# Reading a minibinder's interface with flavodoxin

A tryptophan sits in a surface loop of bacterial flavodoxin, a small electron-transfer protein, in a site otherwise rich in tyrosines and acidic residues. Here a 67-residue minibinder is varied against that site.

Target sequence: MESIGIFYGSNIGNTEDVATKVKNVLKAEIFNISDVKKEQMSNYDFLIFASSTWGTGELSDDWEEHLQKLDELDLNHKYVGFIGLGDQYSYGDTFCDALSIIYNRIKDKGIKLIGQWPTEGYDHEESESILDGKFLGLVIDEDNQDELTDERINKWVLQVRDELKSH

Starting binder: MSELELIRKLARKRKVSKGGLSRRERFELQDQFVKEYKEEKGNKKGKITKSMLLQFMEAVEEVAREQ

Predicted complex (target, then binder):
Amino acid sequence: MESIGIFYGSNIGNTEDVATKVKNVLKAEIFNISDVKKEQMSNYDFLIFASSTWGTGELSDDWEEHLQKLDELDLNHKYVGFIGLGDQYSYGDTFCDALSIIYNRIKDKGIKLIGQWPTEGYDHEESESILDGKFLGLVIDEDNQDELTDERINKWVLQVRDELKSH
Amino acid sequence: MSELELIRKLARKRKVSKGGLSRRERFELQDQFVKEYKEEKGNKKGKITKSMLLQFMEAVEEVAREQ
């Protein structure tokens, strides 16, 4: 079975909480990006990058400080997924944009993107994290739609398990 | 009150350190603006645009230059 690592960056706890829920269902290992070395990250077959979006579509502090770890990481043939946290009403035209920043840093490194997620059910204005009509990954809005979080996590986990089997 | 007038009103309430704004301070000011703007307008129409955030930050900088 694929080894799974979740690497999150946060200013404040909601990203860690959501990433932990995903970790428990997926039986993954979880790290703050600030606490992990690139050599540890390369041990995983499936890497999940989790971030909230800040300011005018910007990375969390942890990701901003540590994004360069990905530059030297060998991601060839690795599966990559994303988890985004955002507030679709208060920051609706930069909704989950942080994921695109991470994706664009690594998209040419031979990754196999899995876990793209439908935009149906969200009331955002714009997002740079939409690729070919879908979000780059799981999108969670704890500020406006927290009652949907568990359902979204469980559906996404089933989806990525299926995508891993299909290759 | 117009959207721009409210943005400027909320900007004048801000305290800014002499050395300018760190990244984290900017995020905190933007979150305060979002909260207060939505309180003044009511939550039903509480969408905030990137343009409004930029206008708020520009107004904060103008107030800081006056201090």

All structures, and every verdict on whether binding rises, falls or holds, come from computation rather than measurement. Each mutant is compared with the template, the best design so far. The tryptophan is the target's Trp54, and mutations always refer to the binder.

## The acidic edges of the site

The thing to know about p.Arg23Tyr is that it is predicted to weaken the interaction greatly. Arg23, in the binder's second helix, forms salt bridges with the target's Asp61 and Glu64 and hydrogen-bonds to its Leu59 backbone. Tyrosine has no positive charge to offer this patch, a likely cause, though the mutant cannot be placed reliably.

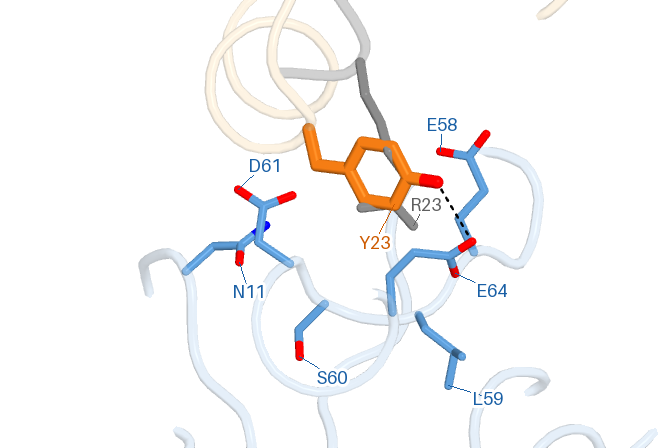
The p.Arg23Tyr site near the target's Leu59, Asp61 and Glu64, with the old side chain gray, the new one orange and target residues blue. In every panel, a dashed line is a polar contact in that particular model; the text follows the consensus of the predictions, so the two can differ.

Incorporating p.Lys47His is expected to leave affinity about the same. In the binder's loop, Lys47 forms salt bridges with the target's Asp123 and Glu125. Histidine trades these for hydrogen bonds to Glu125 and the Gln88 backbone, while still reaching Tyr89 and the Asp123 backbone. The exchange seems even, and the template keeps lysine.

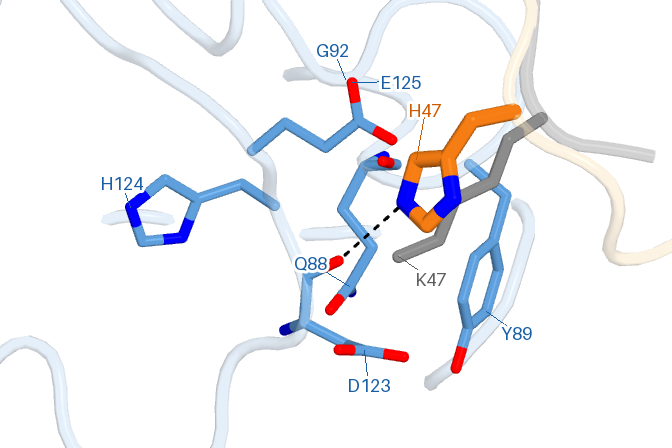
The p.Lys47His site with the target's Gln88, Tyr89, Asp123 and Glu125.

## The target's tyrosine loop

For this binder, p.Leu53Arg helps predicted binding. Leu53, in the third helix, rests against the target's Thr56 and Tyr91. Arginine keeps the Tyr91 contact and adds a salt bridge with Asp93, plus hydrogen bonds to Thr94 and the backbones of Gly55 and Ser90. The binder's Gln30 and Asp31 also gain contacts, with Gly55 and Tyr91 respectively. A long side chain with a charged tip apparently suits these polar surroundings, and this mutant becomes the template.

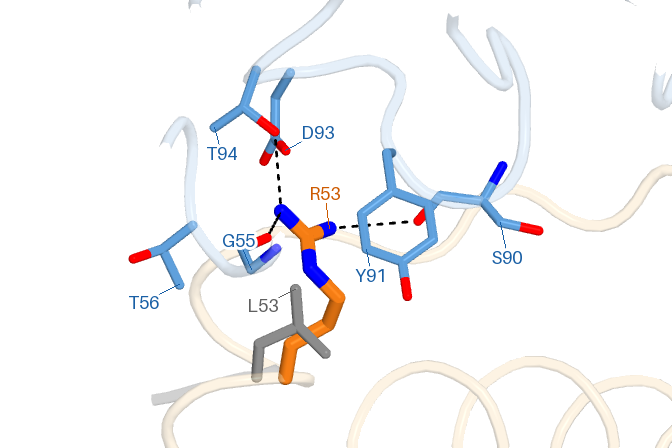
The p.Leu53Arg site among the target's Gly55, Thr56, Ser90, Tyr91, Asp93 and Thr94.

With p.Ile48Val, the modelled interaction is much weaker. Ile48, in the binder's loop, shares a backbone-to-backbone hydrogen bond with the target's Tyr89 and leans on Ser90. Valine is just one carbon smaller, yet no dependable arrangement of the complex emerges. The fit here may be very exacting.

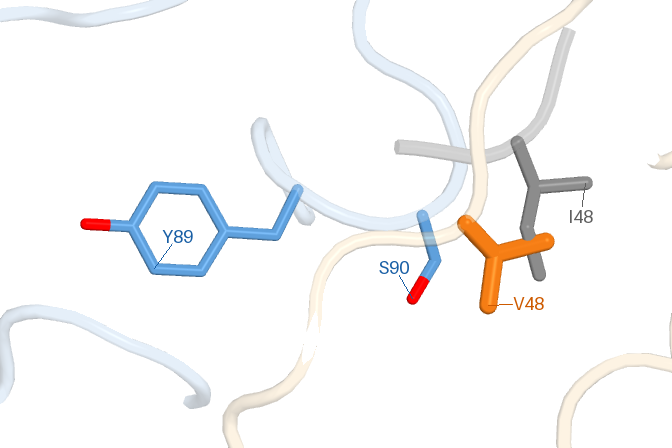
The p.Ile48Val site beside the target's Tyr89 and Ser90.

Incorporating p.Val34Asp is predicted to reduce affinity sharply. Val34, in the second helix, lies against the target's Ser90 and Tyr91. The mutant's placement is uncertain, but aspartate would plausibly be costly here, putting a negative charge into a close contact on an already acidic surface.

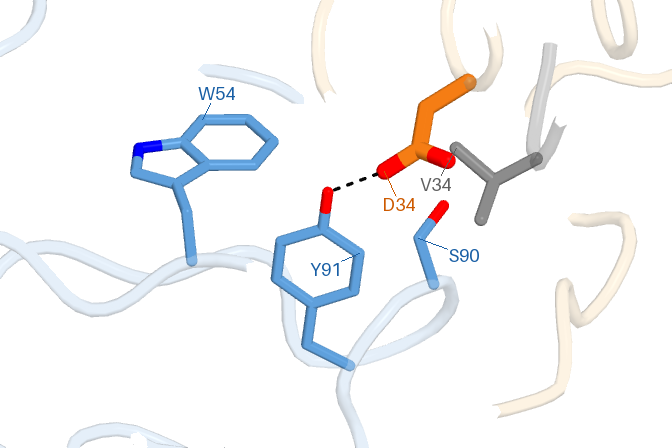
The p.Val34Asp site near the target's Trp54, Ser90 and Tyr91.

## The binder's loop and second helix

For the template carrying Arg53, p.Lys47His improves computed binding. Histidine again gives up the salt bridges with the target's Asp123 and Glu125. It retains the Tyr89 contact and the hydrogen bond to the Asp123 backbone, and settles against Glu125. These contacts do not clearly explain the gain, but a mutation that was neutral earlier can evidently matter in a new background. His47 joins the template.

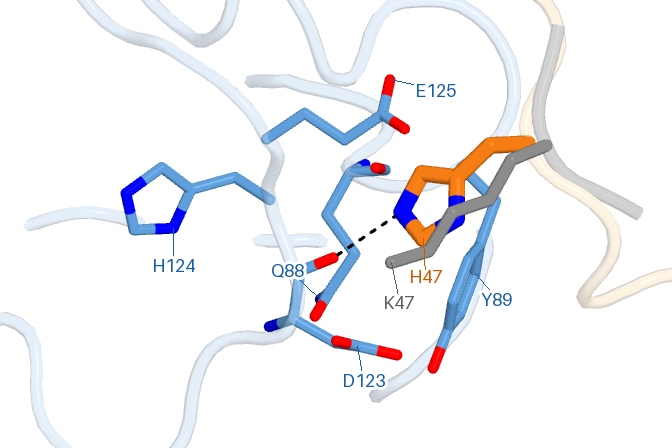
The p.Lys47His site with the target's Tyr89, Asp123, His124 and Glu125.

The thing to know about p.Ile48Leu is that it greatly weakens the predicted interaction. The backbone hydrogen bond to the target's Tyr89 survives, but residue 48 loses touch with Ser90, which the binder's Lys38 now leans on. Leucine is as large as isoleucine and branches differently, so shape probably counts.

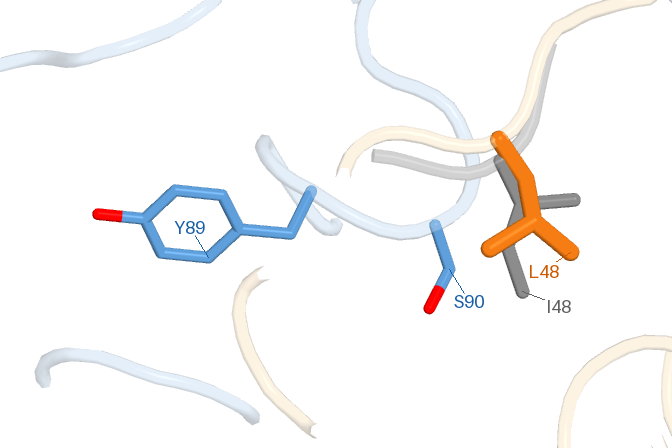
The p.Ile48Leu site next to the target's Tyr89 and Ser90.

Incorporating p.Ile48Thr is expected to cut affinity severely. Threonine hydrogen-bonds to the target's Ser90 backbone in place of isoleucine's contacts. The binder's His47 shifts its backbone partner from Asp123 to Tyr89, and Arg53 loses its bond to Ser90. Threonine and valine both branch like isoleucine, so branching alone seems insufficient: size and shape are probably needed together.

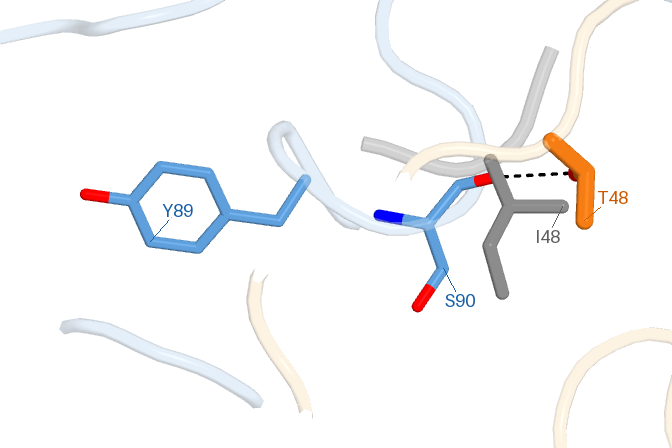
The p.Ile48Thr site alongside the target's Tyr89 and Ser90.

For this binder, p.Arg23Leu strongly hinders predicted binding. Leucine only grazes the target's Asp61, and the salt bridges and the hydrogen bond to Leu59 disappear. Together with the tyrosine result, this suggests that the patch needs arginine's charge and hydrogen-bond donors, which neutral bulk cannot replace.

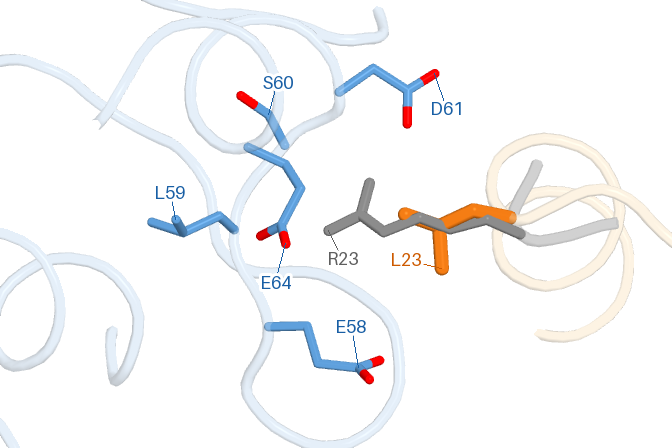
The p.Arg23Leu site facing the target's Leu59, Asp61 and Glu64.

## Around the target's Asp93

The modelled interaction is weaker with p.Thr49Tyr. Thr49, in the binder's loop, hardly reaches the target's Asp93 and Glu125. Tyrosine presses against both, and the binder's His47 gains contact with His124. More contact need not be better: the ring may shield the acidic groups from water without compensating them.

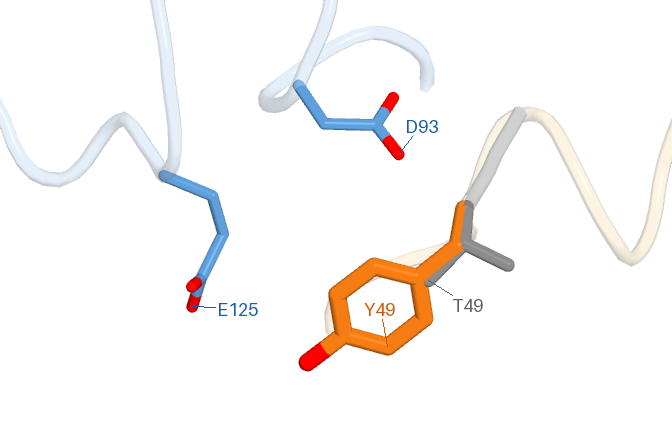
The p.Thr49Tyr site with the target's Asp93 and Glu125.

Incorporating p.Arg53Ile lowers predicted affinity. Isoleucine rests on the target's Thr56 and Tyr91, as the original leucine did. Arginine's hydrogen bonds and its salt bridge with Asp93 are gone, as is the contact between the binder's Gln30 and the target's Gly55. This supports the inference that arginine's polar tip provides its advantage.

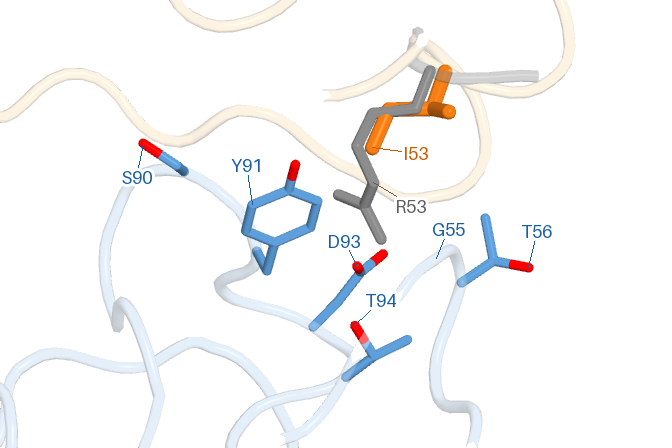
The p.Arg53Ile site amid the target's Gly55, Thr56, Tyr91, Asp93 and Thr94.

For this binder, p.Lys50His is a large setback to computed binding. Lys50, in the third helix, lies along the target's Thr56 and Thr94 and hydrogen-bonds to Asp93 through its own backbone. Histidine keeps that bond and the Thr56 contact and engages Asp93 further, but leaves Thr94. A rigid, mostly neutral ring may fit less well than a flexible, positive chain.

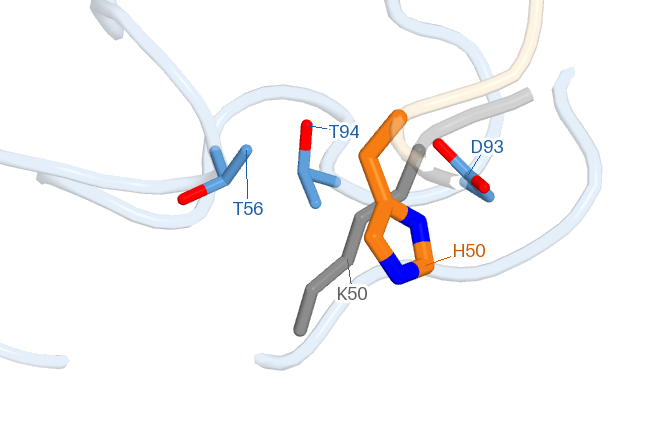
The p.Lys50His site by the target's Thr56, Asp93 and Thr94.

## Where the binder's loop meets its third helix

The thing to know about p.Lys45Met is that the predicted interaction becomes far weaker. Lys45, in the loop, lies against the target's Tyr89, which methionine only brushes. Losing that contact, along with a positive charge near an acidic target, may account for the drop.

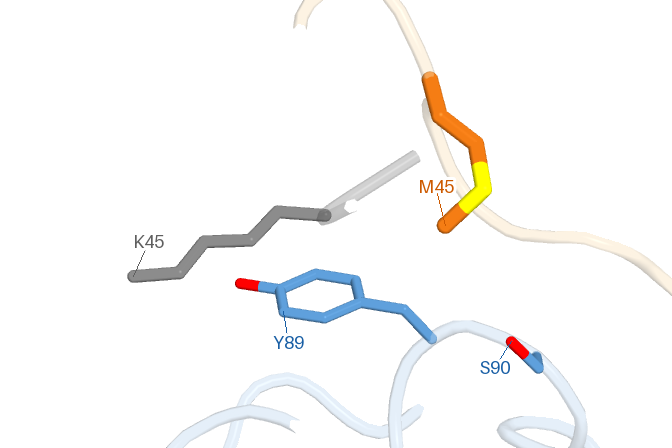
The p.Lys45Met site near the target's Tyr89 and Ser90, with the old binder overlaid on the new pose.

Incorporating p.Lys50Leu is expected to reduce affinity. Leucine preserves lysine's contacts with the target's Thr56, Thr94 and Asp93, and the binder's Arg23 even gains a salt bridge with Glu58. Contacts therefore do not explain the loss. Both replacements at position 50 give up lysine's dependable positive charge, which may be what matters.

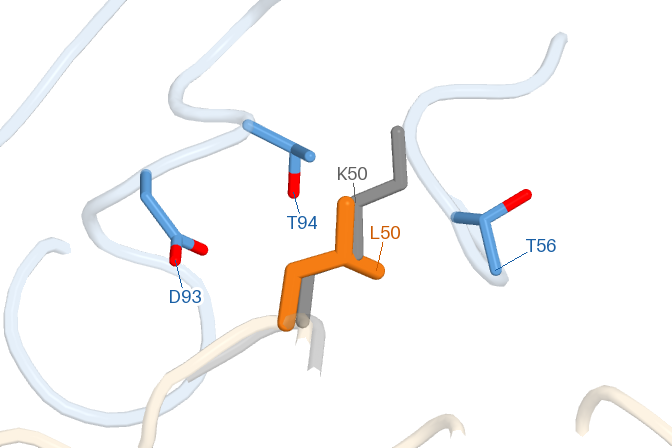
The p.Lys50Leu site against the target's Thr56, Asp93 and Thr94.

For this binder, p.Gly46Lys helps modelled binding. Both glycine and lysine make only glancing contact with the target's Tyr89, although the neighbouring His47 now also nestles against Asp123. Lysine might restrict the loop's flexibility or add long-range attraction, but the contacts cannot settle this. The mutation is carried forward.

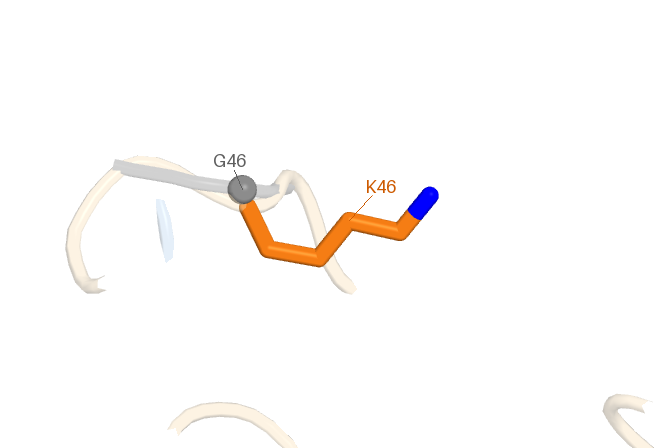
The p.Gly46Lys site, with no target residue near enough to be drawn.

The predicted interaction weakens with p.Ser51Glu. Neither residue at this position in the third helix makes lasting contact with the target, so the cause is presumably indirect, perhaps repulsion from the acidic surface. The template keeps serine.

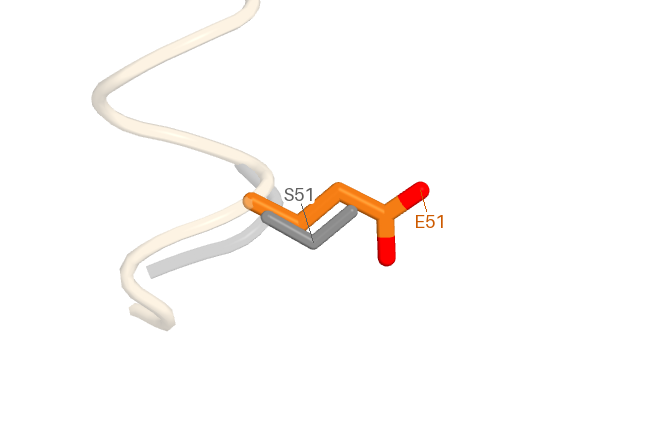
The p.Ser51Glu site, with no target residue within drawing range.

## The whole interface

The best design is p.Gly46Lys/p.Lys47His/p.Leu53Arg. It is predicted to bind far better than the starting design, and its interface is modelled with confidence.

Final binder: MSELELIRKLARKRKVSKGGLSRRERFELQDQFVKEYKEEKGNKKKHITKSMRLQFMEAVEEVAREQ

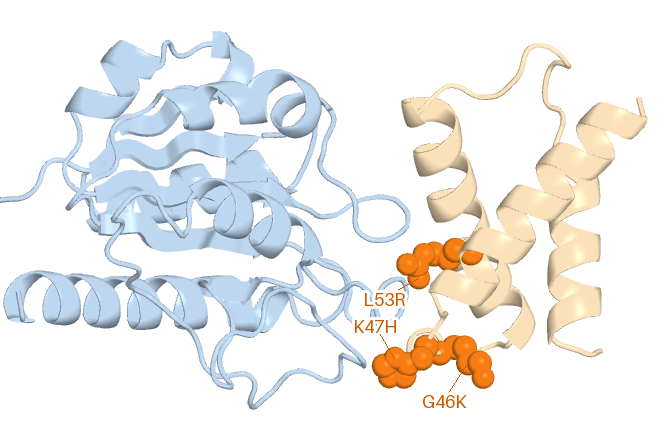
The final complex, with the target pale blue, the binder pale orange and the side chains that differ from the start as orange spheres.

The predictions favor arginine at two binder positions: 23, facing the target's Asp61 and Glu64, and 53, linking Asp93 and Thr94 with nearby backbone groups. Along the target's Tyr89 to Tyr91 stretch, they favor isoleucine specifically at 48 and the small, nonpolar valine at 34. They prefer lysine at 45, 46 and 50, and histidine at 47 once Arg53 is present. The binder's Phe27 covers the target's Trp54, and its Arg24, Asp31 and Lys38 supply polar contacts, though none of these was varied.

The changes to avoid, on these predictions, are neutral replacements for Arg23, Lys45, Lys50 or Arg53, acidic residues at 34 or 51, a bulky ring at 49, and even conservative substitutions at 48. Overall, the models favor well-placed positive charge around a closely fitted contact with the target's tyrosine loop.